The target is a TPR repeat protein from Sphingomonadaceae, or possibly one domain of it. Its binding site lies almost entirely on helices and mixes hydrophobic patches with polar and charged side chains.

Target sequence: MAFRAWRRRCLAVGLLAWMTPPLWGQAPYVAGVTEAREKEWRGLVALAQSAYAQGYGADAVEHARKALTIADELFGPDDPRALISANDLALIVERGGQYREAEQLLRRVFDSYRQTRGEDDPACQMALENLVDFYLARKRPDAARPLAKYALETFRRTTGSASERSRRMAGILAQIPDVSADMAAD

Starting minibinder, 69 residues: MPPFFLLFNFIKQFGYTGSDDIKELLKYFPDYTEEELEFLKEQFKILKEIKKKKGLSNYEAAKEILKKI

Predicted complex (target, then binder):
Amino acid sequence: MAFRAWRRRCLAVGLLAWMTPPLWGQAPYVAGVTEAREKEWRGLVALAQSAYAQGYGADAVEHARKALTIADELFGPDDPRALISANDLALIVERGGQYREAEQLLRRVFDSYRQTRGEDDPACQMALENLVDFYLARKRPDAARPLAKYALETFRRTTGSASERSRRMAGILAQIPDVSADMAAD
Amino acid sequence: MPPFFLLFNFIKQFGYTGSDDIKELLKYFPDYTEEELEFLKEQFKILKEIKKKKGLSNYEAAKEILKKI
């Protein structure tokens, strides 16, 4: 199936999901409010993705922030849906040059997965890698170094020293000089 | 609506794991629906074809693709 056809279908479902006429579906008020808010969240996630893909950065940020706010309120700030929304917003605002906000969101995602699932969990590892990658892309190797060291220890324990993930992180560390090595050169 | 960020993150993991085994990648996506996971399985086939045709590593292929999306 072509990627565009899949994208078009998902967009239609996202828009239709909010306007789906369960006009005849009689859920309890509490259940109905939650379902409506969840549909609103899914719609905003879809709108943010569409705006981002089309290069409409300001619209993407607006939709993604609203989506995160709803996810935090509806599901809680440590729920995977809130963390996915936070990660999406981080990517959007990073592309728009809002690096402080992107950093805060990526750290939030990492801290939450570490706390709720543990440091060896794959989702936590992915969040840690994203944070390391963020600091390297921002040319802040001093911020990246302690996280990269931590990541390498974790990857070696969980995937082995020979894994591509471990070798990649070791290579990253090799390109970030140790402060002790710098002092020795003096 | 195709989950753009889901695809973006999956392509990153394709590069970082360096694996041709979809199960190794899906470990990083435990909180997604069956429909979303089926989408990723289809993209995985495409990523492997792109990597093979260009003679690239998973990481190199991922970097090229991510610049374009």

All structures and binding outcomes here are computational estimates, and none has been measured. Target residues are always marked as such, and all others belong to the binder. Each step is compared with the reference, the best design so far, which at first is the starting sequence.

Problem: What does F8V, in the binder's first helix, do?

Solution: Predicted affinity stays about the same, and the reference is kept. F8 only grazes target L91, and the smaller valine has no consistent contact, so the ring seems to contribute little. The hydrogen bond from K12 to target N130 also disappears, at no evident cost.

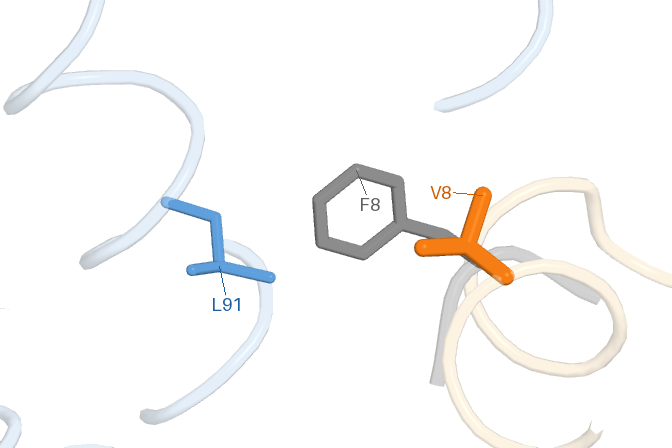
F8V is shown near target L91, with the old side chain gray, the new one orange and the target blue. Throughout, dashed lines are the polar contacts of just the one model drawn; only those that persist from model to model count as bonds in the text.

Problem: How does K12L in the first helix fare together with F39P in the third?

Solution: The pair is predicted to impair binding. Leucine cannot make lysine's hydrogen bond to target N130. F39 has no regular target contact, but proline may disturb its helix. The variant cannot be placed reliably on the target, and the two effects cannot be separated.

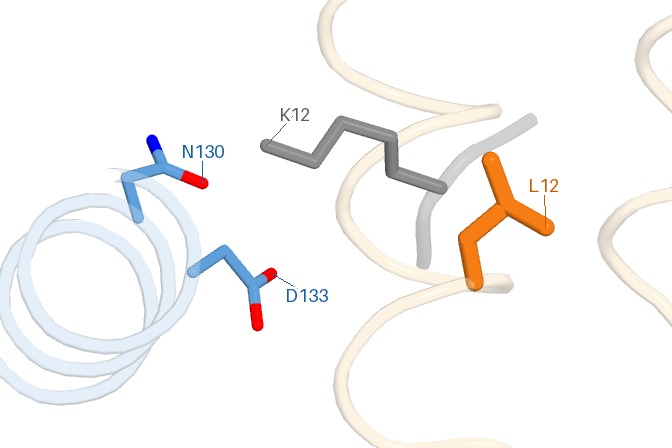
K12L is overlaid on the reference pose beside target N130 and D133.

Problem: What happens with F39T alone?

Solution: Predicted affinity decreases sharply, and the binding geometry becomes uncertain. Since F39 makes no lasting contact with the target, the interface does not explain this. Perhaps its ring supports the binder's own fold in a way that a small, polar threonine cannot.

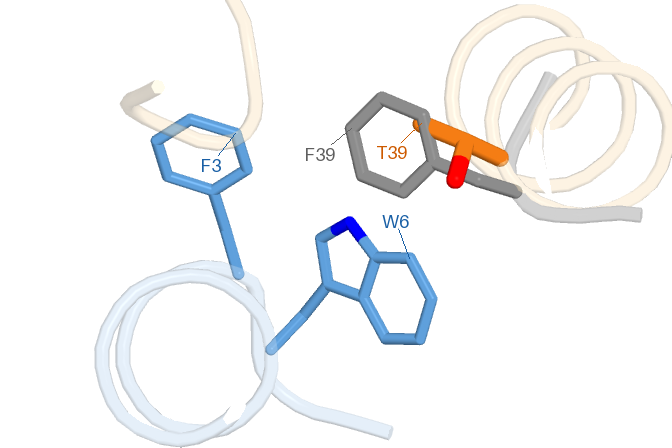
F39T is laid onto the reference pose, with target F3 and W6 drawn.

Problem: What follows from K12Y combined with P30W, in the loop after the second helix?

Solution: These replacements are predicted to impair binding severely. In the reference, K12 hydrogen-bonds to target N130 and P30 brushes target R117. Bulky rings could crowd either spot, but with no dependable model of the complex, neither can be singled out.

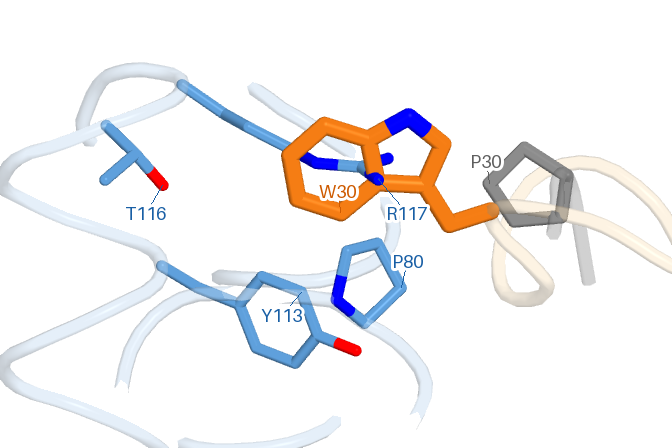
P30W is superimposed on the reference pose near target P80, Y113, T116 and R117.

Problem: How does K12Q compare with the reference?

Solution: Predicted affinity decreases greatly, and no convincing bound arrangement emerges. Glutamine could in principle hydrogen-bond to target N130 as lysine does, but it is shorter and neutral. Losing that bond is tolerated in F8V, so lysine's positive charge near target D133 may matter more. Leucine, tyrosine and glutamine all lack it.

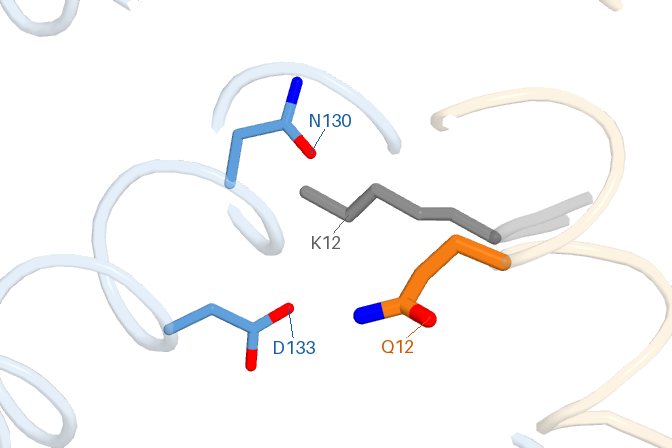
K12Q is overlaid on the reference pose next to target N130 and D133.

Problem: What is the effect of D31Q, in the loop after the second helix?

Solution: It is predicted to impair binding strongly. D31 only skims target P80 and I84, and the variant's placement is unreliable, so the contacts explain little. One possibility is that the negative charge suits the neighbourhood of target R117.

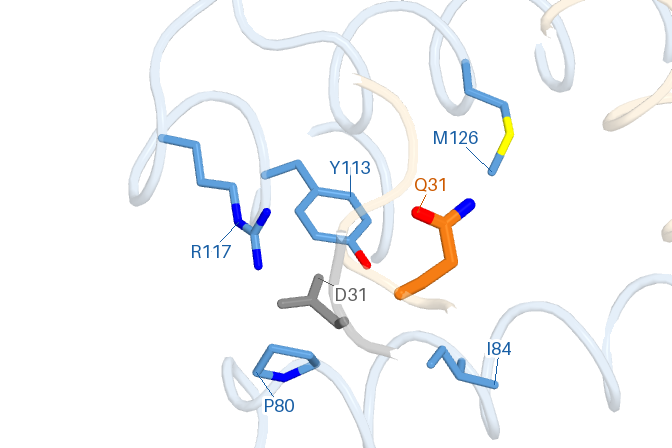
D31Q is laid onto the reference pose among target P80, I84, Y113, R117 and M126.

Problem: What do M1Q at the N-terminus and N9L in the first helix do together?

Solution: There is a large decrease in predicted affinity. In the reference, M1 rests against target S50 and N9 lightly meets target N87. The replacements make the first position polar and the second hydrophobic. Either could be responsible, and the modelled complex is too uncertain to tell.

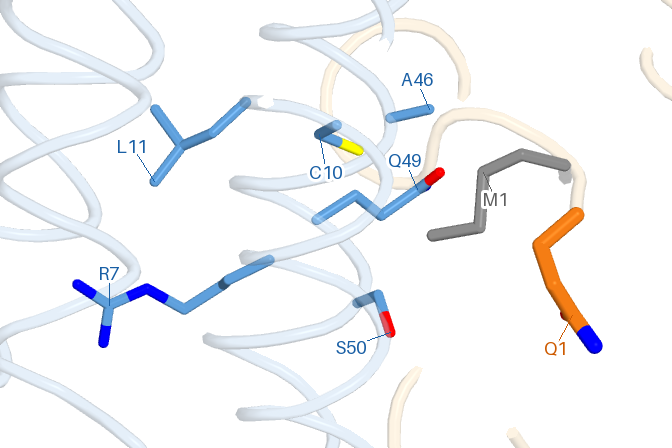
M1Q appears with nearby target residues, including A46, Q49 and S50.

Problem: How does P3N, just before the first helix, fare?

Solution: It is predicted to improve binding, and this variant becomes the reference. Proline lies against target W6, whereas asparagine makes only a glancing contact with target Q49, and the binder shifts on the target. So light a contact hardly explains the gain. Removing the rigid proline may let the binder settle more favorably.

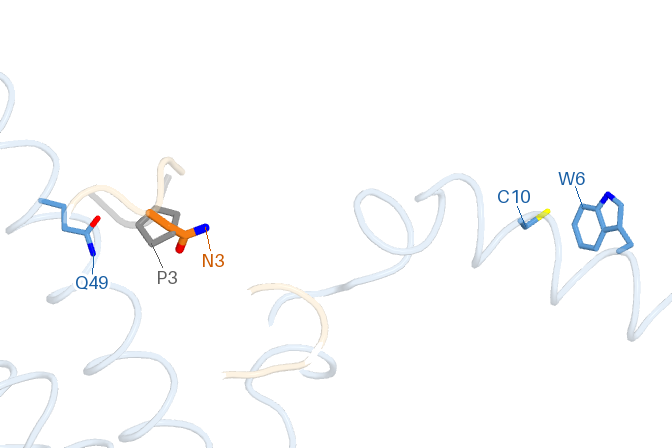
P3N is shown with target W6, C10 and Q49.

Problem: What does Y16R, in the first helix, change?

Solution: Predicted affinity increases, and Y16R is carried forward with P3N. Tyrosine sits against target E129 and R168, hydrogen-bonds to target D133 and R168, and has a backbone hydrogen bond with target R165. Arginine stays against target E129, forms salt bridges with target E129 and D133, and hydrogen-bonds to target N130. Its positive charge probably suits this acidic patch better.

Elsewhere, hydrogen bonds form from N3 to target Q49 and from D31 to target Y113, and P30 settles against target R117. Q13 loses its hydrogen bond to target R165.

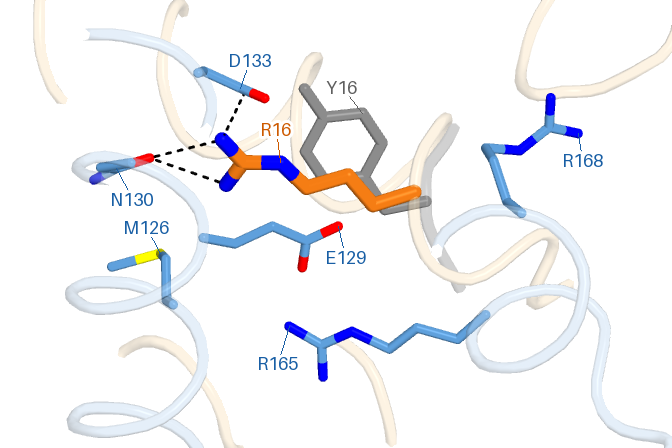
Y16R is shown among target M126, E129, N130, D133, R165 and R168.

Problem: What happens with Q13L, one helical turn earlier?

Solution: The replacement is predicted to impair binding. Glutamine lies against target M126, while leucine merely brushes target R165, perhaps because its branched shape fits poorly. N9 gains contact with target M126, but K27 and P30 lose their packing against target P122 and A123, respectively. The hydrogen bond from N3 to target Q49 gives way to a backbone one.

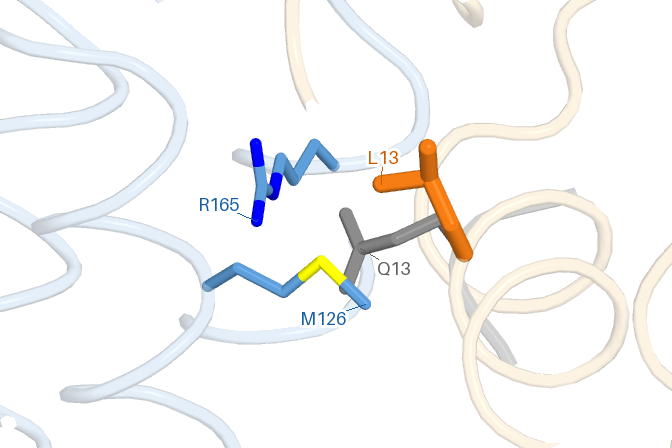
Q13L appears beside target M126 and R165.

Problem: How does F5I in the first helix fare alongside the loop replacement P30Q?

Solution: Together they are predicted to improve binding, and both enter the reference. Isoleucine keeps phenylalanine's packing against target Q49, Y52, D88 and I92, gives up target L91, and adds a backbone hydrogen bond to target Q49. Position 30 trades packing against target R117 and A123 for a hydrogen bond to target D121.

P2 now meets target A46, F4 reaches target A53, and L6 makes a backbone hydrogen bond to target Q49, although the hydrogen bonds from N3 to target Q49 and D31 to target Y113 are lost. The smaller isoleucine may let the helix sit closer, but neither replacement is tested alone, so the credit belongs to the pair.

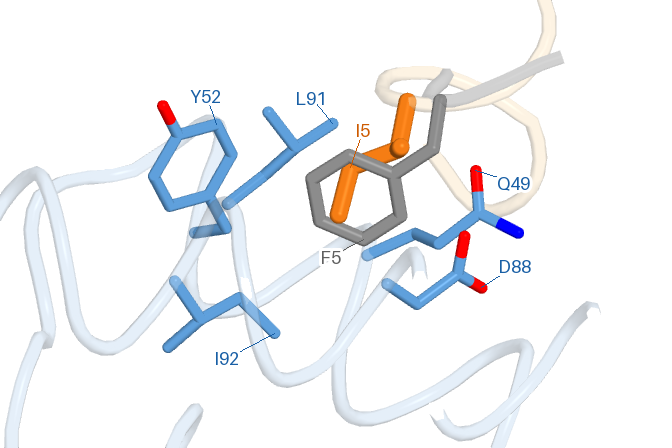
F5I is shown with target Q49, Y52, D88, L91 and I92.

Problem: What does Y32F do in the loop after the second helix?

Solution: Predicted affinity is essentially unchanged, so Y32 stays. Both rings lean on target I84, which suggests that the ring supplies the contact and the hydroxyl adds little.

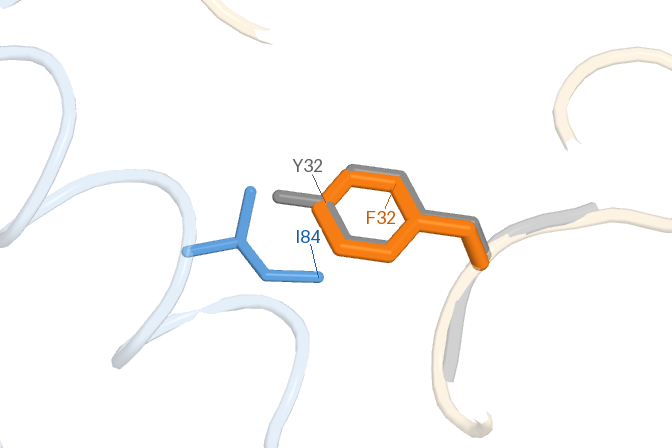
Y32F appears next to target I84.

Problem: What is the effect of Y59E, in the fourth helix?

Solution: Predicted binding holds about level, and the reference stands. Tyrosine's packing against target R168 becomes a salt bridge, but the glutamate also lies near the negative target E164. Meanwhile R16 loses its salt bridge to target E129 and comes near the positive target R168, and P2 and L6 lose contacts. The gains and costs plausibly cancel.

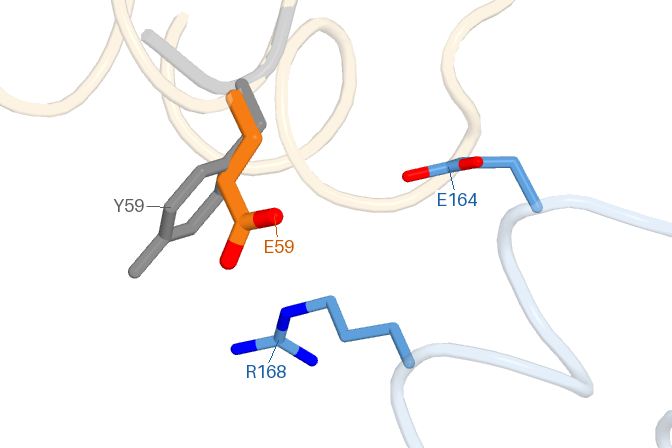
Y59E is shown with target E164 and R168.

Problem: What follows from G18K, in the loop after the first helix?

Solution: Predicted affinity decreases steeply. Glycine scarcely reaches target E164, while lysine presses against it but also brings its charge near the positive target R167. The hydrogen bonds from L6 to target Q49 and Q30 to target D121 vanish. Repulsion may be the cause, or the loop may need glycine's backbone freedom.

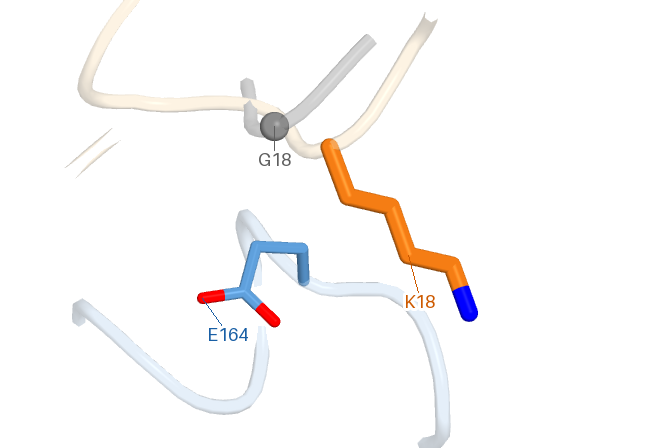
G18K appears beside target E164.

Problem: How do M1L at the N-terminus and Y28D in the second helix fare together?

Solution: They are predicted to impair binding. M1's backbone hydrogen bond to target S50 gives way to faint contact with target Q49 and S50. Y28 lies across target P122, M126 and R165 and hydrogen-bonds to that arginine, whereas the short aspartate hardly reaches them. R16 also loses its salt bridge to target E129, and L6 and Y59 lose contacts. The missing ring is a plausible cause, though M1L may contribute.

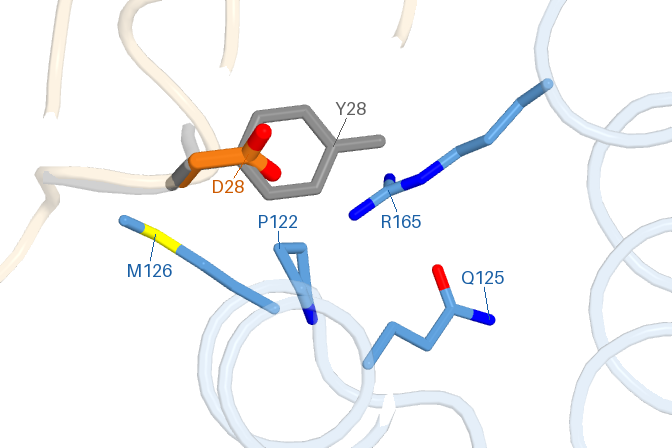
Y28D is shown among target P122, Q125, M126 and R165.

Problem: What does N3R do, just ahead of the first helix?

Solution: Predicted affinity hardly moves, and N3 is retained. Both side chains only graze target Q49. This fits the idea that the earlier gain comes from removing proline more than from adding asparagine.

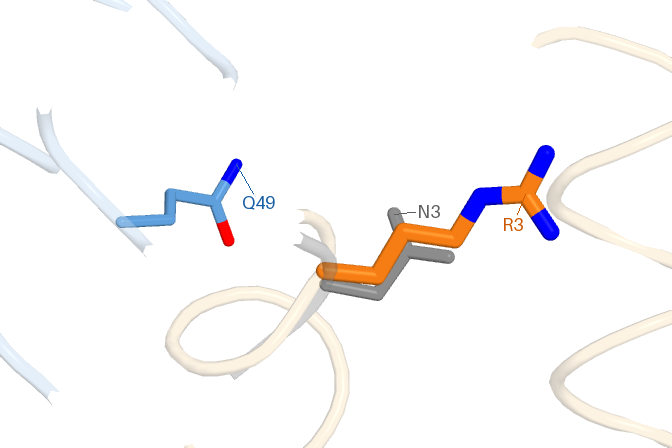
N3R appears near target Q49.

Problem: How does Q13M, in the first helix, compare?

Solution: Predicted binding is about the same, and Q13 stays. Methionine preserves the contact with target M126, although the hydrogen bonds from L6 to target Q49 and Q30 to target D121 are lost. Taken with Q13L, this suggests that an unbranched shape matters more here than polarity.

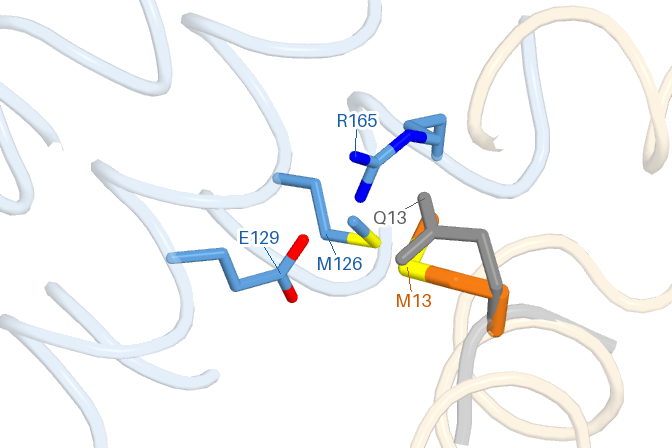
Q13M is shown with target M126, E129 and R165.

The best design of the series carries P3N, F5I, Y16R and P30Q. Its predicted binding is far better than that of the starting design, and its interface is modelled with confidence.

Final sequence: MPNFILLFNFIKQFGRTGSDDIKELLKYFQDYTEEELEFLKEQFKILKEIKKKKGLSNYEAAKEILKKI

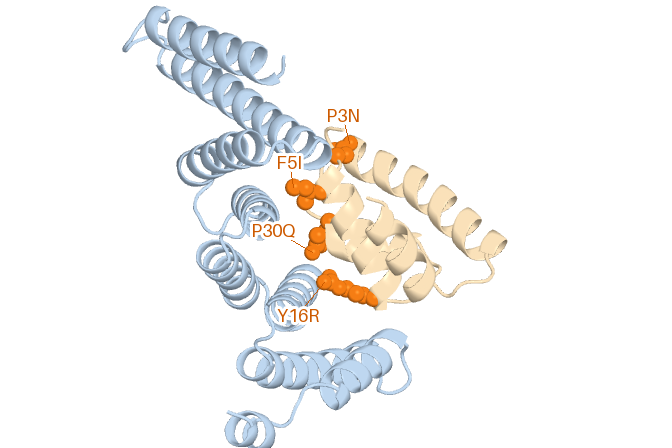
The final complex shows the target in pale blue and the binder in pale orange, with the side chains changed by P3N, F5I, Y16R and P30Q as orange spheres.

The predictions favor a first helix anchored at both ends. At its start, hydrophobic F4 and I5 cover the patch around target Y52, with backbone hydrogen bonds to target Q49 and a residue more flexible than proline at position 3. At its far end, a positive R16 pairs with target E129 and D133. Between them, lysine is preferred at position 12, and an unbranched glutamine or methionine at 13 reaches target M126.

In the second helix and following loop, the favored design places aromatic Y28 against target P122, M126 and R165, with K27 and F29 packing alongside. Polar Q30 bonds to target D121, acidic D31 pairs with target R117, and either tyrosine or phenylalanine at 32 covers target I84.

The predictions argue against neutralizing K12 or D31, putting leucine at 13 or lysine at 18, and giving up F39, even though it has no regular target contact. Shortening Y28 is also suspect. New charges near target E164 call for care, because target R167 and R168 lie close by and an attraction can bring a repulsion with it.